The target is a cupredoxin domain-containing protein from Microvirga.

Target sequence: MRTFTGRLTACLLATGIGGPTMAQTVSPGPSGAVTPVEIAAETINGDLRCRPPRARLPAEERLELRVVNSSERPVAFAAPKFFNASQIVESGGFTWDIAQDRFVVAPRSTVWVRLQSPVPGEYYYSCFEQGQIPTDSTSGFLIVVPAAR

Starting minibinder sequence: ESEINRFFRGAAEIVRARGLNLIVTSAEFKAIMDAADRKLEERGLSDPESALRFFLEAFEAFIERELANQ

Structure prediction before any mutation:
Amino acid sequence: MRTFTGRLTACLLATGIGGPTMAQTVSPGPSGAVTPVEIAAETINGDLRCRPPRARLPAEERLELRVVNSSERPVAFAAPKFFNASQIVESGGFTWDIAQDRFVVAPRSTVWVRLQSPVPGEYYYSCFEQGQIPTDSTSGFLIVVPAAR
Amino acid sequence: ESEINRFFRGAAEIVRARGLNLIVTSAEFKAIMDAADRKLEERGLSDPESALRFFLEAFEAFIERELANQ
């Protein structure tokens, strides 16, 4: 049955650098593995919610932030202080609304950002249905803590 | 500060200065970076300032194409 269809799949999936195969080859082995951190956007009873409201992650470490939209609505995600204080290595899956300084995550899609996380601190994020006005219930914090030693 | 952070910030500054309402996909952003990389290779350059300059040139060309499609 199948052969692989399409070299585009191979390019998109097999670029280790866009993957990291190149990023894999640049990163240290298991001790340098990328820690995933997920913010999940879901519709519950017609309301969009983003979880967790306080997401913990280690400081000054290489990690992958994922914003996973499992809803049928486009989601805006903004964390400008976090991203400005981070060192972004690569990213994908986004639509960037430049004037509003936020990423749009398409329905049932994921935005991912590989980065070195910033110094310890609490970094505000907002995560709400695109086209709506953000509220306190659509925001949270990325809680950056000193890495275990 | 990483090269990609500088690209995001530089692009945002252009959009703000020109008062544009612009949306860019990750595929478009990558294509702009790839165009800048090709120009760096053609010129034998690898310094961060040239990378940013060529990225912003490619980004402005992208803007002009988007405006021309209106």

All structures and outcomes described here are computed predictions, and none has been measured in an experiment.

Q: Step 1 applies I23V+S26N to the starting design, our first baseline. Binder Ile23 rests on target Thr95 and Asp97, while binder Ser26 lies against target Gly92 and Phe94 and hydrogen bonds to the backbone at Gly93 and Phe94. What happens?

A: Predicted affinity decreases sharply, and no reliable binding pose emerges. Valine shortens the reach of position 23, and asparagine may be too large for serine's close approach to the target's glycine loop.

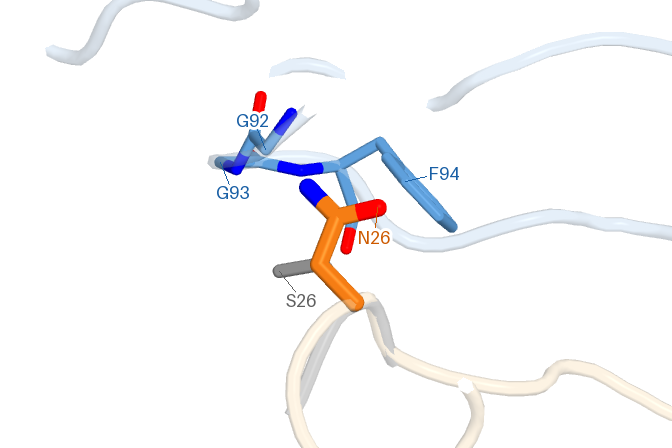
S26N beside target Gly92, Gly93 and Phe94, with the old side chain gray, the new one orange and the target's residues blue. Each close-up shows one of several predicted models, with close polar atoms joined by dashes; the text follows the consensus of the predictions, so the two can differ.

Q: Step 2 is N5T+L22I+V24Y. Binder Asn5 hydrogen bonds to the target backbone at Phe83, Ser86 and Ile88. Binder Leu22 and Val24 pair their backbones with target Ile98 and Trp96, respectively, and both lean on Ile98. How does this fare?

A: It scores far below the baseline, with no dependable placement on the target. Threonine probably cannot reproduce the hydrogen bonds of the asparagine amide, though the other mutations could also disturb the backbone pairing.

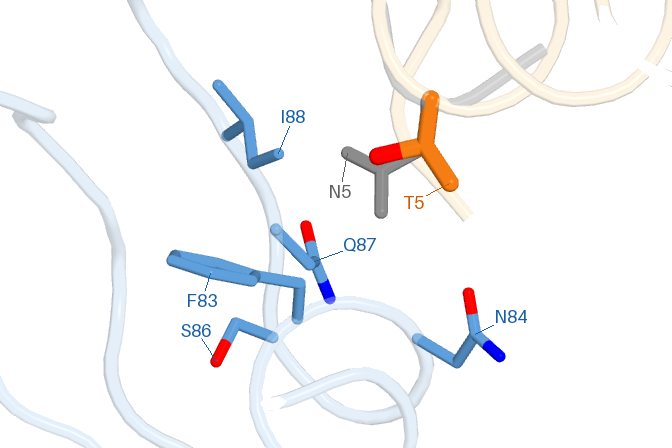
N5T with target Phe83, Ser86 and Ile88.

Q: In step 3, what comes of S2E+F29L+F59L? Binder Ser2 touches target Gln87 and hydrogen bonds to the Ile88 backbone. Binder Phe29 meets target Phe94 and Trp96, and binder Phe59 meets target Ile98.

A: The set is predicted to diminish binding greatly, and the model cannot settle on a complex. Replacing two rings with leucines may leave gaps both at the interface and within the binder.

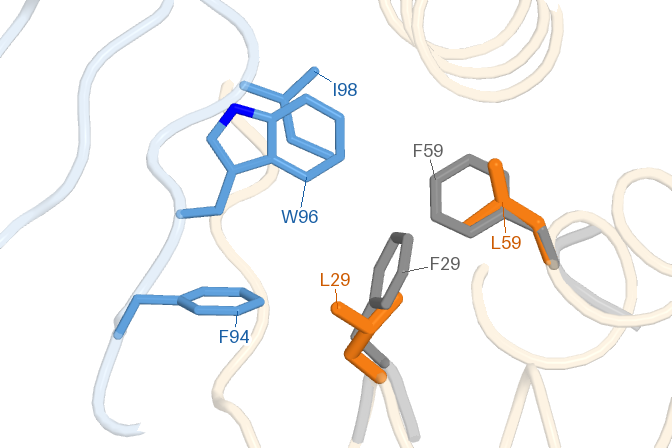
F29L and F59L near target Phe94, Trp96 and Ile98.

Q: Binder Ala11 and Ala12, in the first helix, both sit against target Trp96. What does step 4, A11V+A12N, do?

A: It is computed to be strongly unfavorable, leaving the pose uncertain. Valine branches close to the backbone, which suits a helix poorly, and asparagine brings a polar group to a largely nonpolar surface. Either could be responsible.

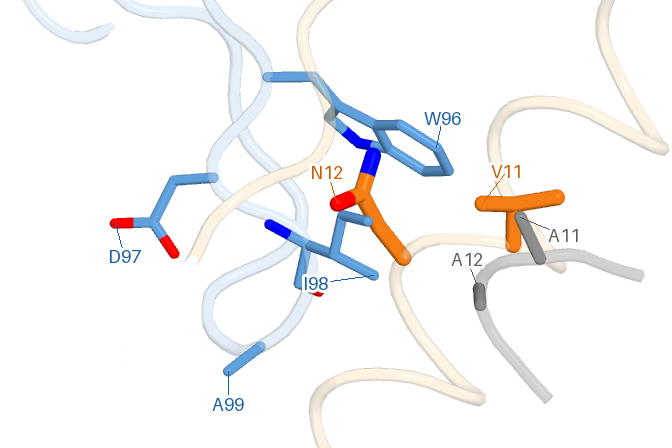
A11V and A12N around target Trp96 and Ile98.

Q: Step 5 tries V15M+L22W+S26M. Binder Val15 and Leu22 share target Ile98, and binder Ser26 holds the target loop from Gly92 to Phe94. What is the effect?

A: The variant is far inferior by the score and has no convincing pose. All three side chains grow, so crowding is plausible, and methionine lacks the serine hydroxyl that can bond to the loop.

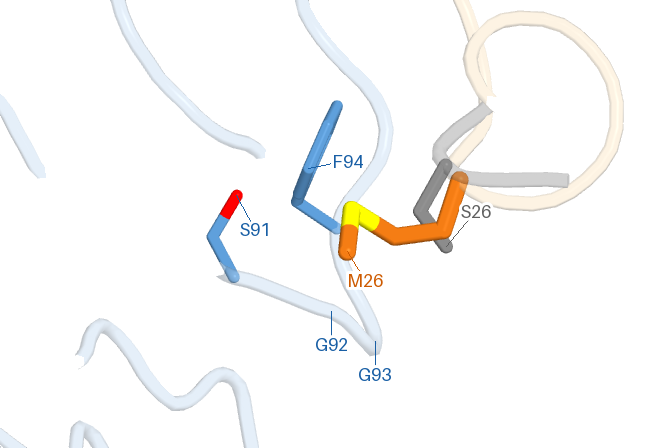
S26M next to target Gly92, Gly93 and Phe94.

Q: What about L22E+F29I in step 6? Binder Leu22 covers target Ile98, and binder Phe29 contacts target Phe94 and Trp96.

A: Predicted affinity decreases steeply, and the binding arrangement cannot be trusted. A charged glutamate is a poor partner for isoleucine, and position 29 loses its broad aromatic face, so both mutations may weaken the nonpolar packing.

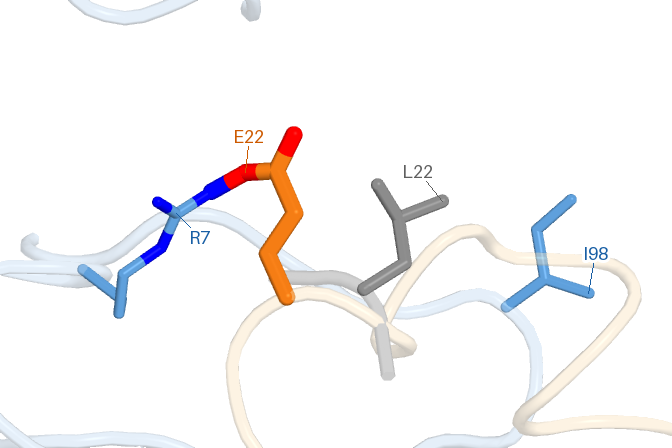
L22E with target Arg7 and Ile98.

Q: Step 7 is F8I+A11I. Binder Phe8 nestles among target Ile88, Phe94, Trp96 and Phe103, with binder Ala11 beside Trp96. Where does this land?

A: It scores well below the baseline, a large drop with no clear docking position. Two isoleucines put branched bulk next to the helix backbone, and the one at position 8 may not reach far enough into the target's aromatic cluster.

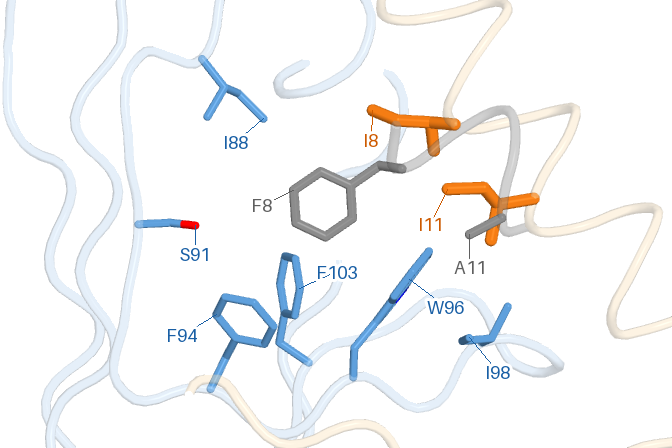
F8I and A11I among target Ile88, Phe94, Trp96 and Phe103.

Q: Step 8 is F8M+I32L+A51S. Binder Phe8 has those same four target partners, while binder Ile32 and Ala51 make no consistent contact with the target. What follows?

A: The combination is predicted to boost binding and becomes the baseline. The pose shifts, with Met8 keeping target Trp96 and Phe103 but giving up Ile88 and Phe94. Binder Val15 picks up target Ala99, and binder Ala12 leaves Trp96. Long, flexible methionine may let the helix settle more comfortably, although Leu32 and Ser51, still away from the target, could contribute through the fold.

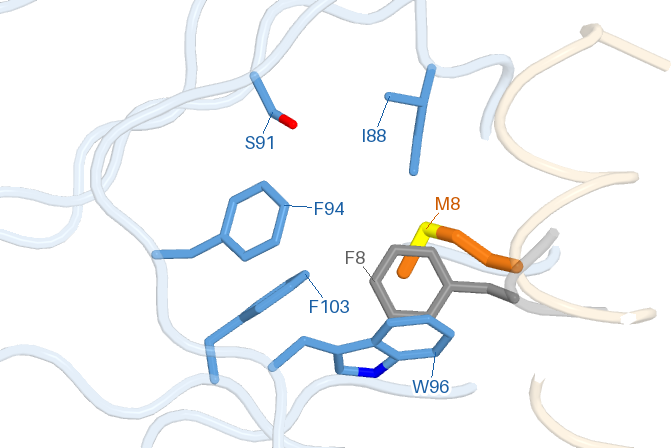
F8M among target Ile88, Phe94, Trp96 and Phe103.

Q: Step 9 brings A11I+T25A+E28D. Binder Ala11 adjoins target Trp96, binder Thr25 only grazes target Phe94 and Thr95, and binder Glu28 has no regular target partner. How does it compare?

A: It is much inferior by the score, and no pose is well supported. Every variant enlarging Ala11 has now fallen, which suggests little room beside Trp96, though each carries other mutations too.

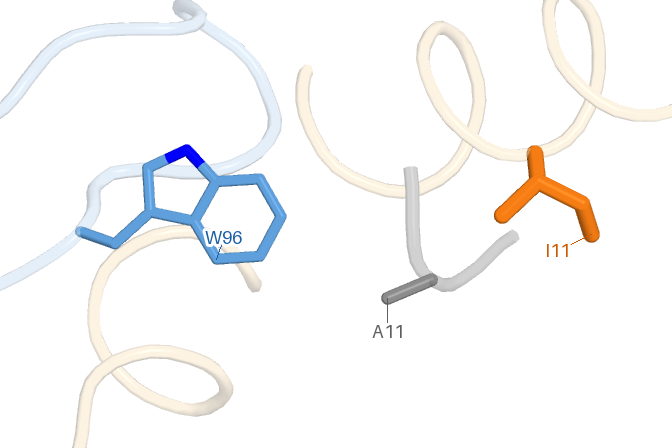
A11I beside target Trp96.

Q: In step 10, L20I+F29M, binder Leu20 brushes target Ala99 and binder Phe29 lies on target Phe94 and Trp96. What results?

A: Predicted affinity decreases, so the baseline stays. Ile20 still just brushes Ala99, while Met29 keeps Phe94 and loses Trp96. The pose moves, and binder Glu3 forms a salt bridge with target Arg2, evidently without making up the difference. As with leucine and isoleucine here, the missing ring is a plausible cost.

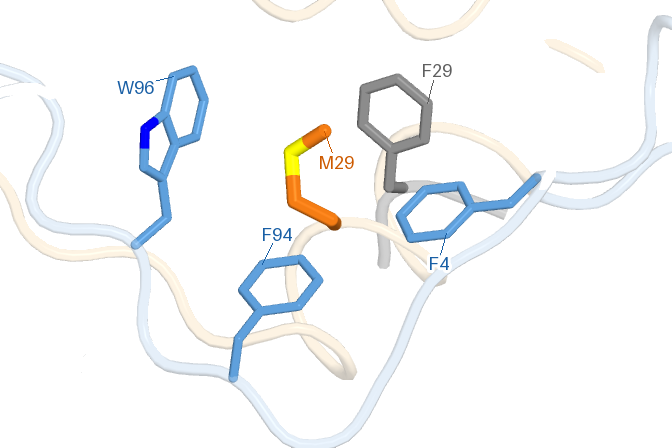
F29M with target Phe94 and Trp96.

Q: Step 11 combines N5V+M8W+V24S. Binder Asn5 bonds to the target backbone at Phe83, Ser86 and Ile88, binder Met8 touches target Trp96 and Phe103, and binder Val24 pairs with Trp96 while contacting target Ile98. What is the verdict?

A: The mutations are computed to be highly unfavorable, with no credible complex. Valine's side chain cannot hydrogen bond, tryptophan may overfill the space at position 8, and serine offers Ile98 little nonpolar surface.

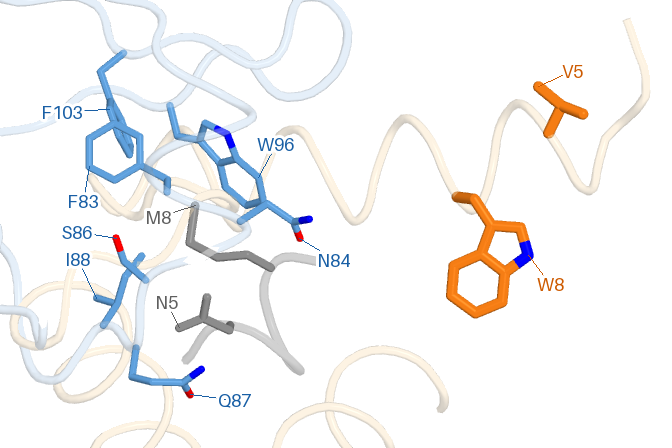
N5V and M8W near target Phe83, Ser86, Ile88, Trp96 and Phe103.

Q: Step 12 is A12G+I23V+T25F. Binder Ala12 now just skims target Ile98, binder Ile23 rests on target Thr95, and binder Thr25 lightly touches target Phe94 and Thr95. Which way does it go?

A: The variant scores far below the baseline, and its placement is unresolved. Glycine tends to loosen a helix, valine again shortens position 23, and phenylalanine may crowd the paired strands.

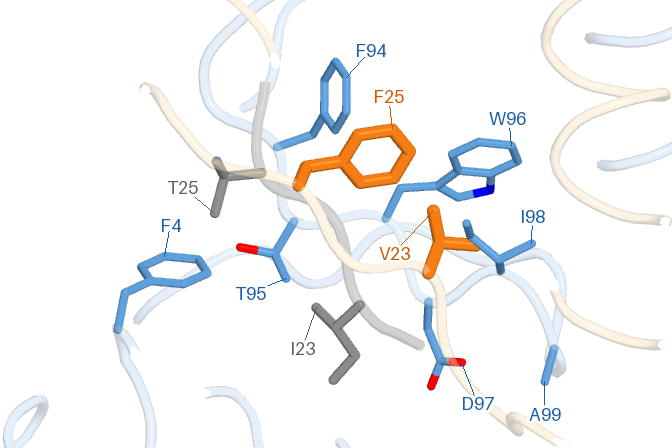
I23V and T25F along target Phe94, Thr95, Trp96 and Asp97.

Q: For step 13, consider E3P+A12L. Binder Glu3 has no lasting target contact, and binder Ala12 sits at the fringe of target Ile98. What do these mutations do?

A: Predicted affinity increases, giving a new baseline. Leu12 reaches target Trp96 and Asp101, while Pro3 stays clear of the target. Binder Arg16 now lies against target Ala99 and hydrogen bonds to its backbone, and binder Val24 gains packing with Trp96 as binder Phe29 loses it. Leucine probably supplies nonpolar reach that asparagine and glycine lack. Proline, often comfortable at the start of a helix, may share the credit.

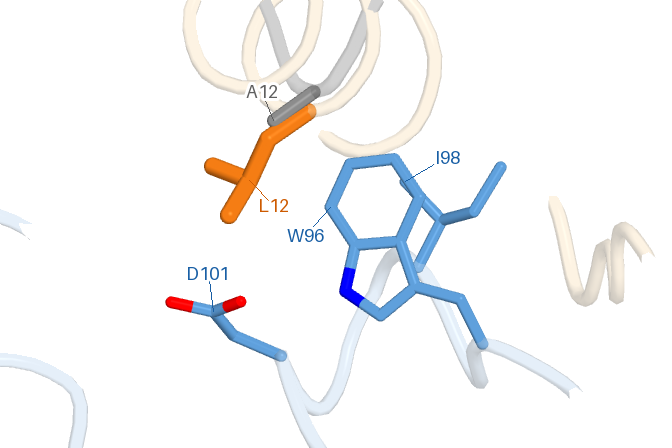
A12L with target Trp96, Ile98 and Asp101.

Q: Step 14 makes I23L+M33E+S50A. Binder Ile23 contacts target Thr95, while binder Met33 and Ser50 have no stable contact with the target. How do they fare?

A: This design is superior by the score and is carried forward as the baseline. Leu23 spans target Thr95 and Asp97, and binder Phe29 regains target Trp96. Leucine branches farther from the backbone, which may help it lie across the target strand. Glu33 and Ala50 remain off the interface, but they could steady the binder's helices, so the gain cannot be assigned to Leu23 alone.

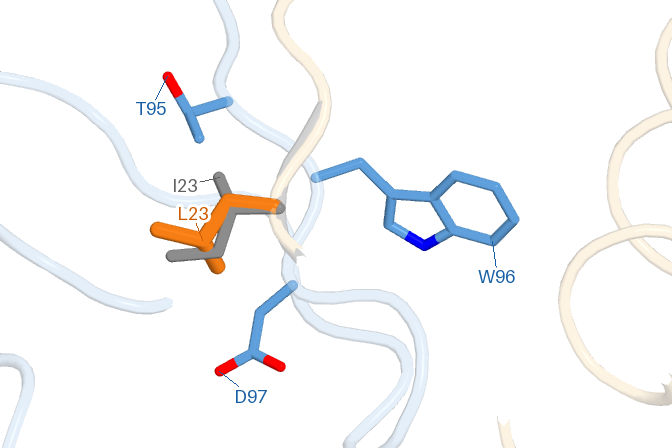
I23L over target Thr95, Trp96 and Asp97.

Q: Step 15 is I4V+V15P. Binder Ile4 leans on target Ile88, and binder Val15 on target Ile98 and Ala99. What happens to the prediction?

A: The pair is predicted to diminish binding severely, and no firm pose is found. Unlike Pro3, this proline falls well inside the helix, where it would break a backbone hydrogen bond. The shorter Val4 may also lose some contact with Ile88.

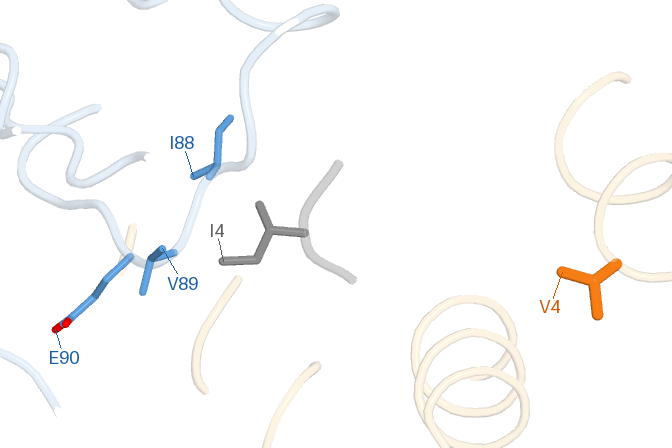
I4V beside target Ile88, Val89 and Glu90.

Q: Step 16 tries R16K+L20R. Binder Arg16 touches target Ala99 and bonds to its backbone, and binder Leu20 makes glancing contact with that same residue. What is the outcome?

A: It is computed to be very unfavorable, without a trustworthy pose. Lysine keeps the charge but may miss arginine's hydrogen-bonding geometry, and Arg20 adds another positive charge nearby. These few contacts do not fully explain so large a fall.

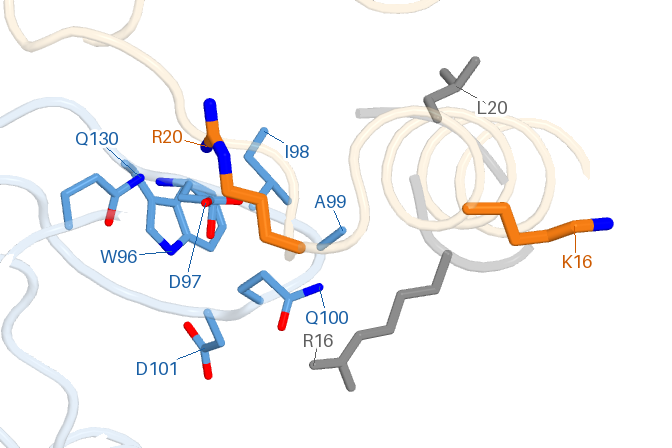
R16K and L20R near target Ile98, Ala99, Gln100 and Asp101.

Q: Step 17 is N5M+L22F. Binder Asn5 still bonds to the target backbone at Phe83, Ser86 and Ile88, and binder Leu22 pairs with and covers target Ile98. Where does this one stand?

A: It scores far below the baseline, and the model gives no assured complex. Methionine, like threonine and valine, lacks the amide that seems to anchor position 5. Phenylalanine may also fit Ile98 less neatly than leucine does.

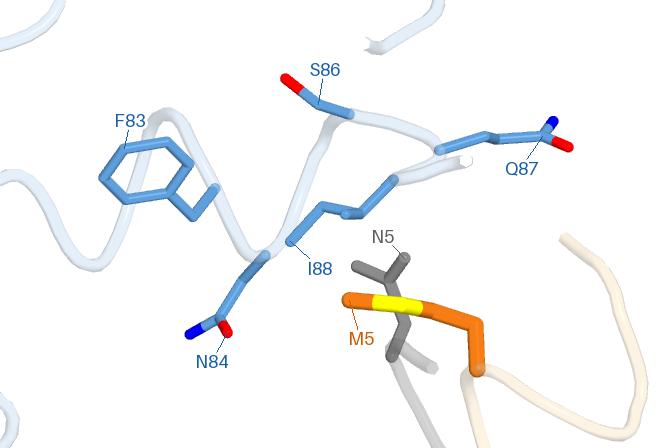
N5M with target Phe83, Ser86 and Ile88.

The best design is the one from step 14, carrying E3P+F8M+A12L+I23L+I32L+M33E+S50A+A51S. It scores far above the starting design, and its interface is predicted with confidence.

Final sequence: ESPINRFMRGALEIVRARGLNLLVTSAEFKALEDAADRKLEERGLSDPEASLRFFLEAFEAFIERELANQ

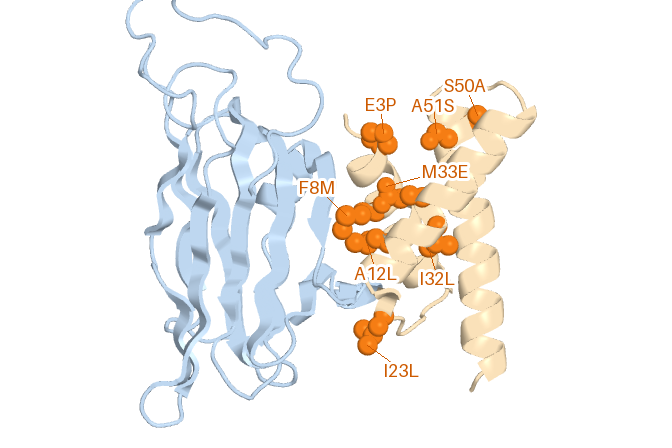
The final complex, with the target pale blue, the binder pale orange and the side chains that differ from the start shown as orange spheres.

What does this target want from a binder? The predictions favor nonpolar cover for its Trp96 and Ile98, framed by hydrogen bonds to its backbone. Around Trp96, the binder does best with flexible Met8, small Ala11, longer Leu12 and aromatic Phe29. Ile98 is covered by the binder's Val15, Leu22, Val24 and Phe59, with Leu22 and Val24 also pairing backbone to backbone with the target and Leu23 lying across target Thr95 and Asp97. At the edges, the favored binder residues are Ser2, Ile4 and Asn5 around target Ile88, compact Ser26 at the glycine loop, and Arg16 at target Ala99.

The predictions disfavor removing the amide at binder position 5 or the ring at 29, enlarging 11 or 26, replacing Leu22, shortening 23, and putting proline or glycine inside the first helix. Because every step changes several residues at once, these preferences are inferences, firmest where different variants at one position agree.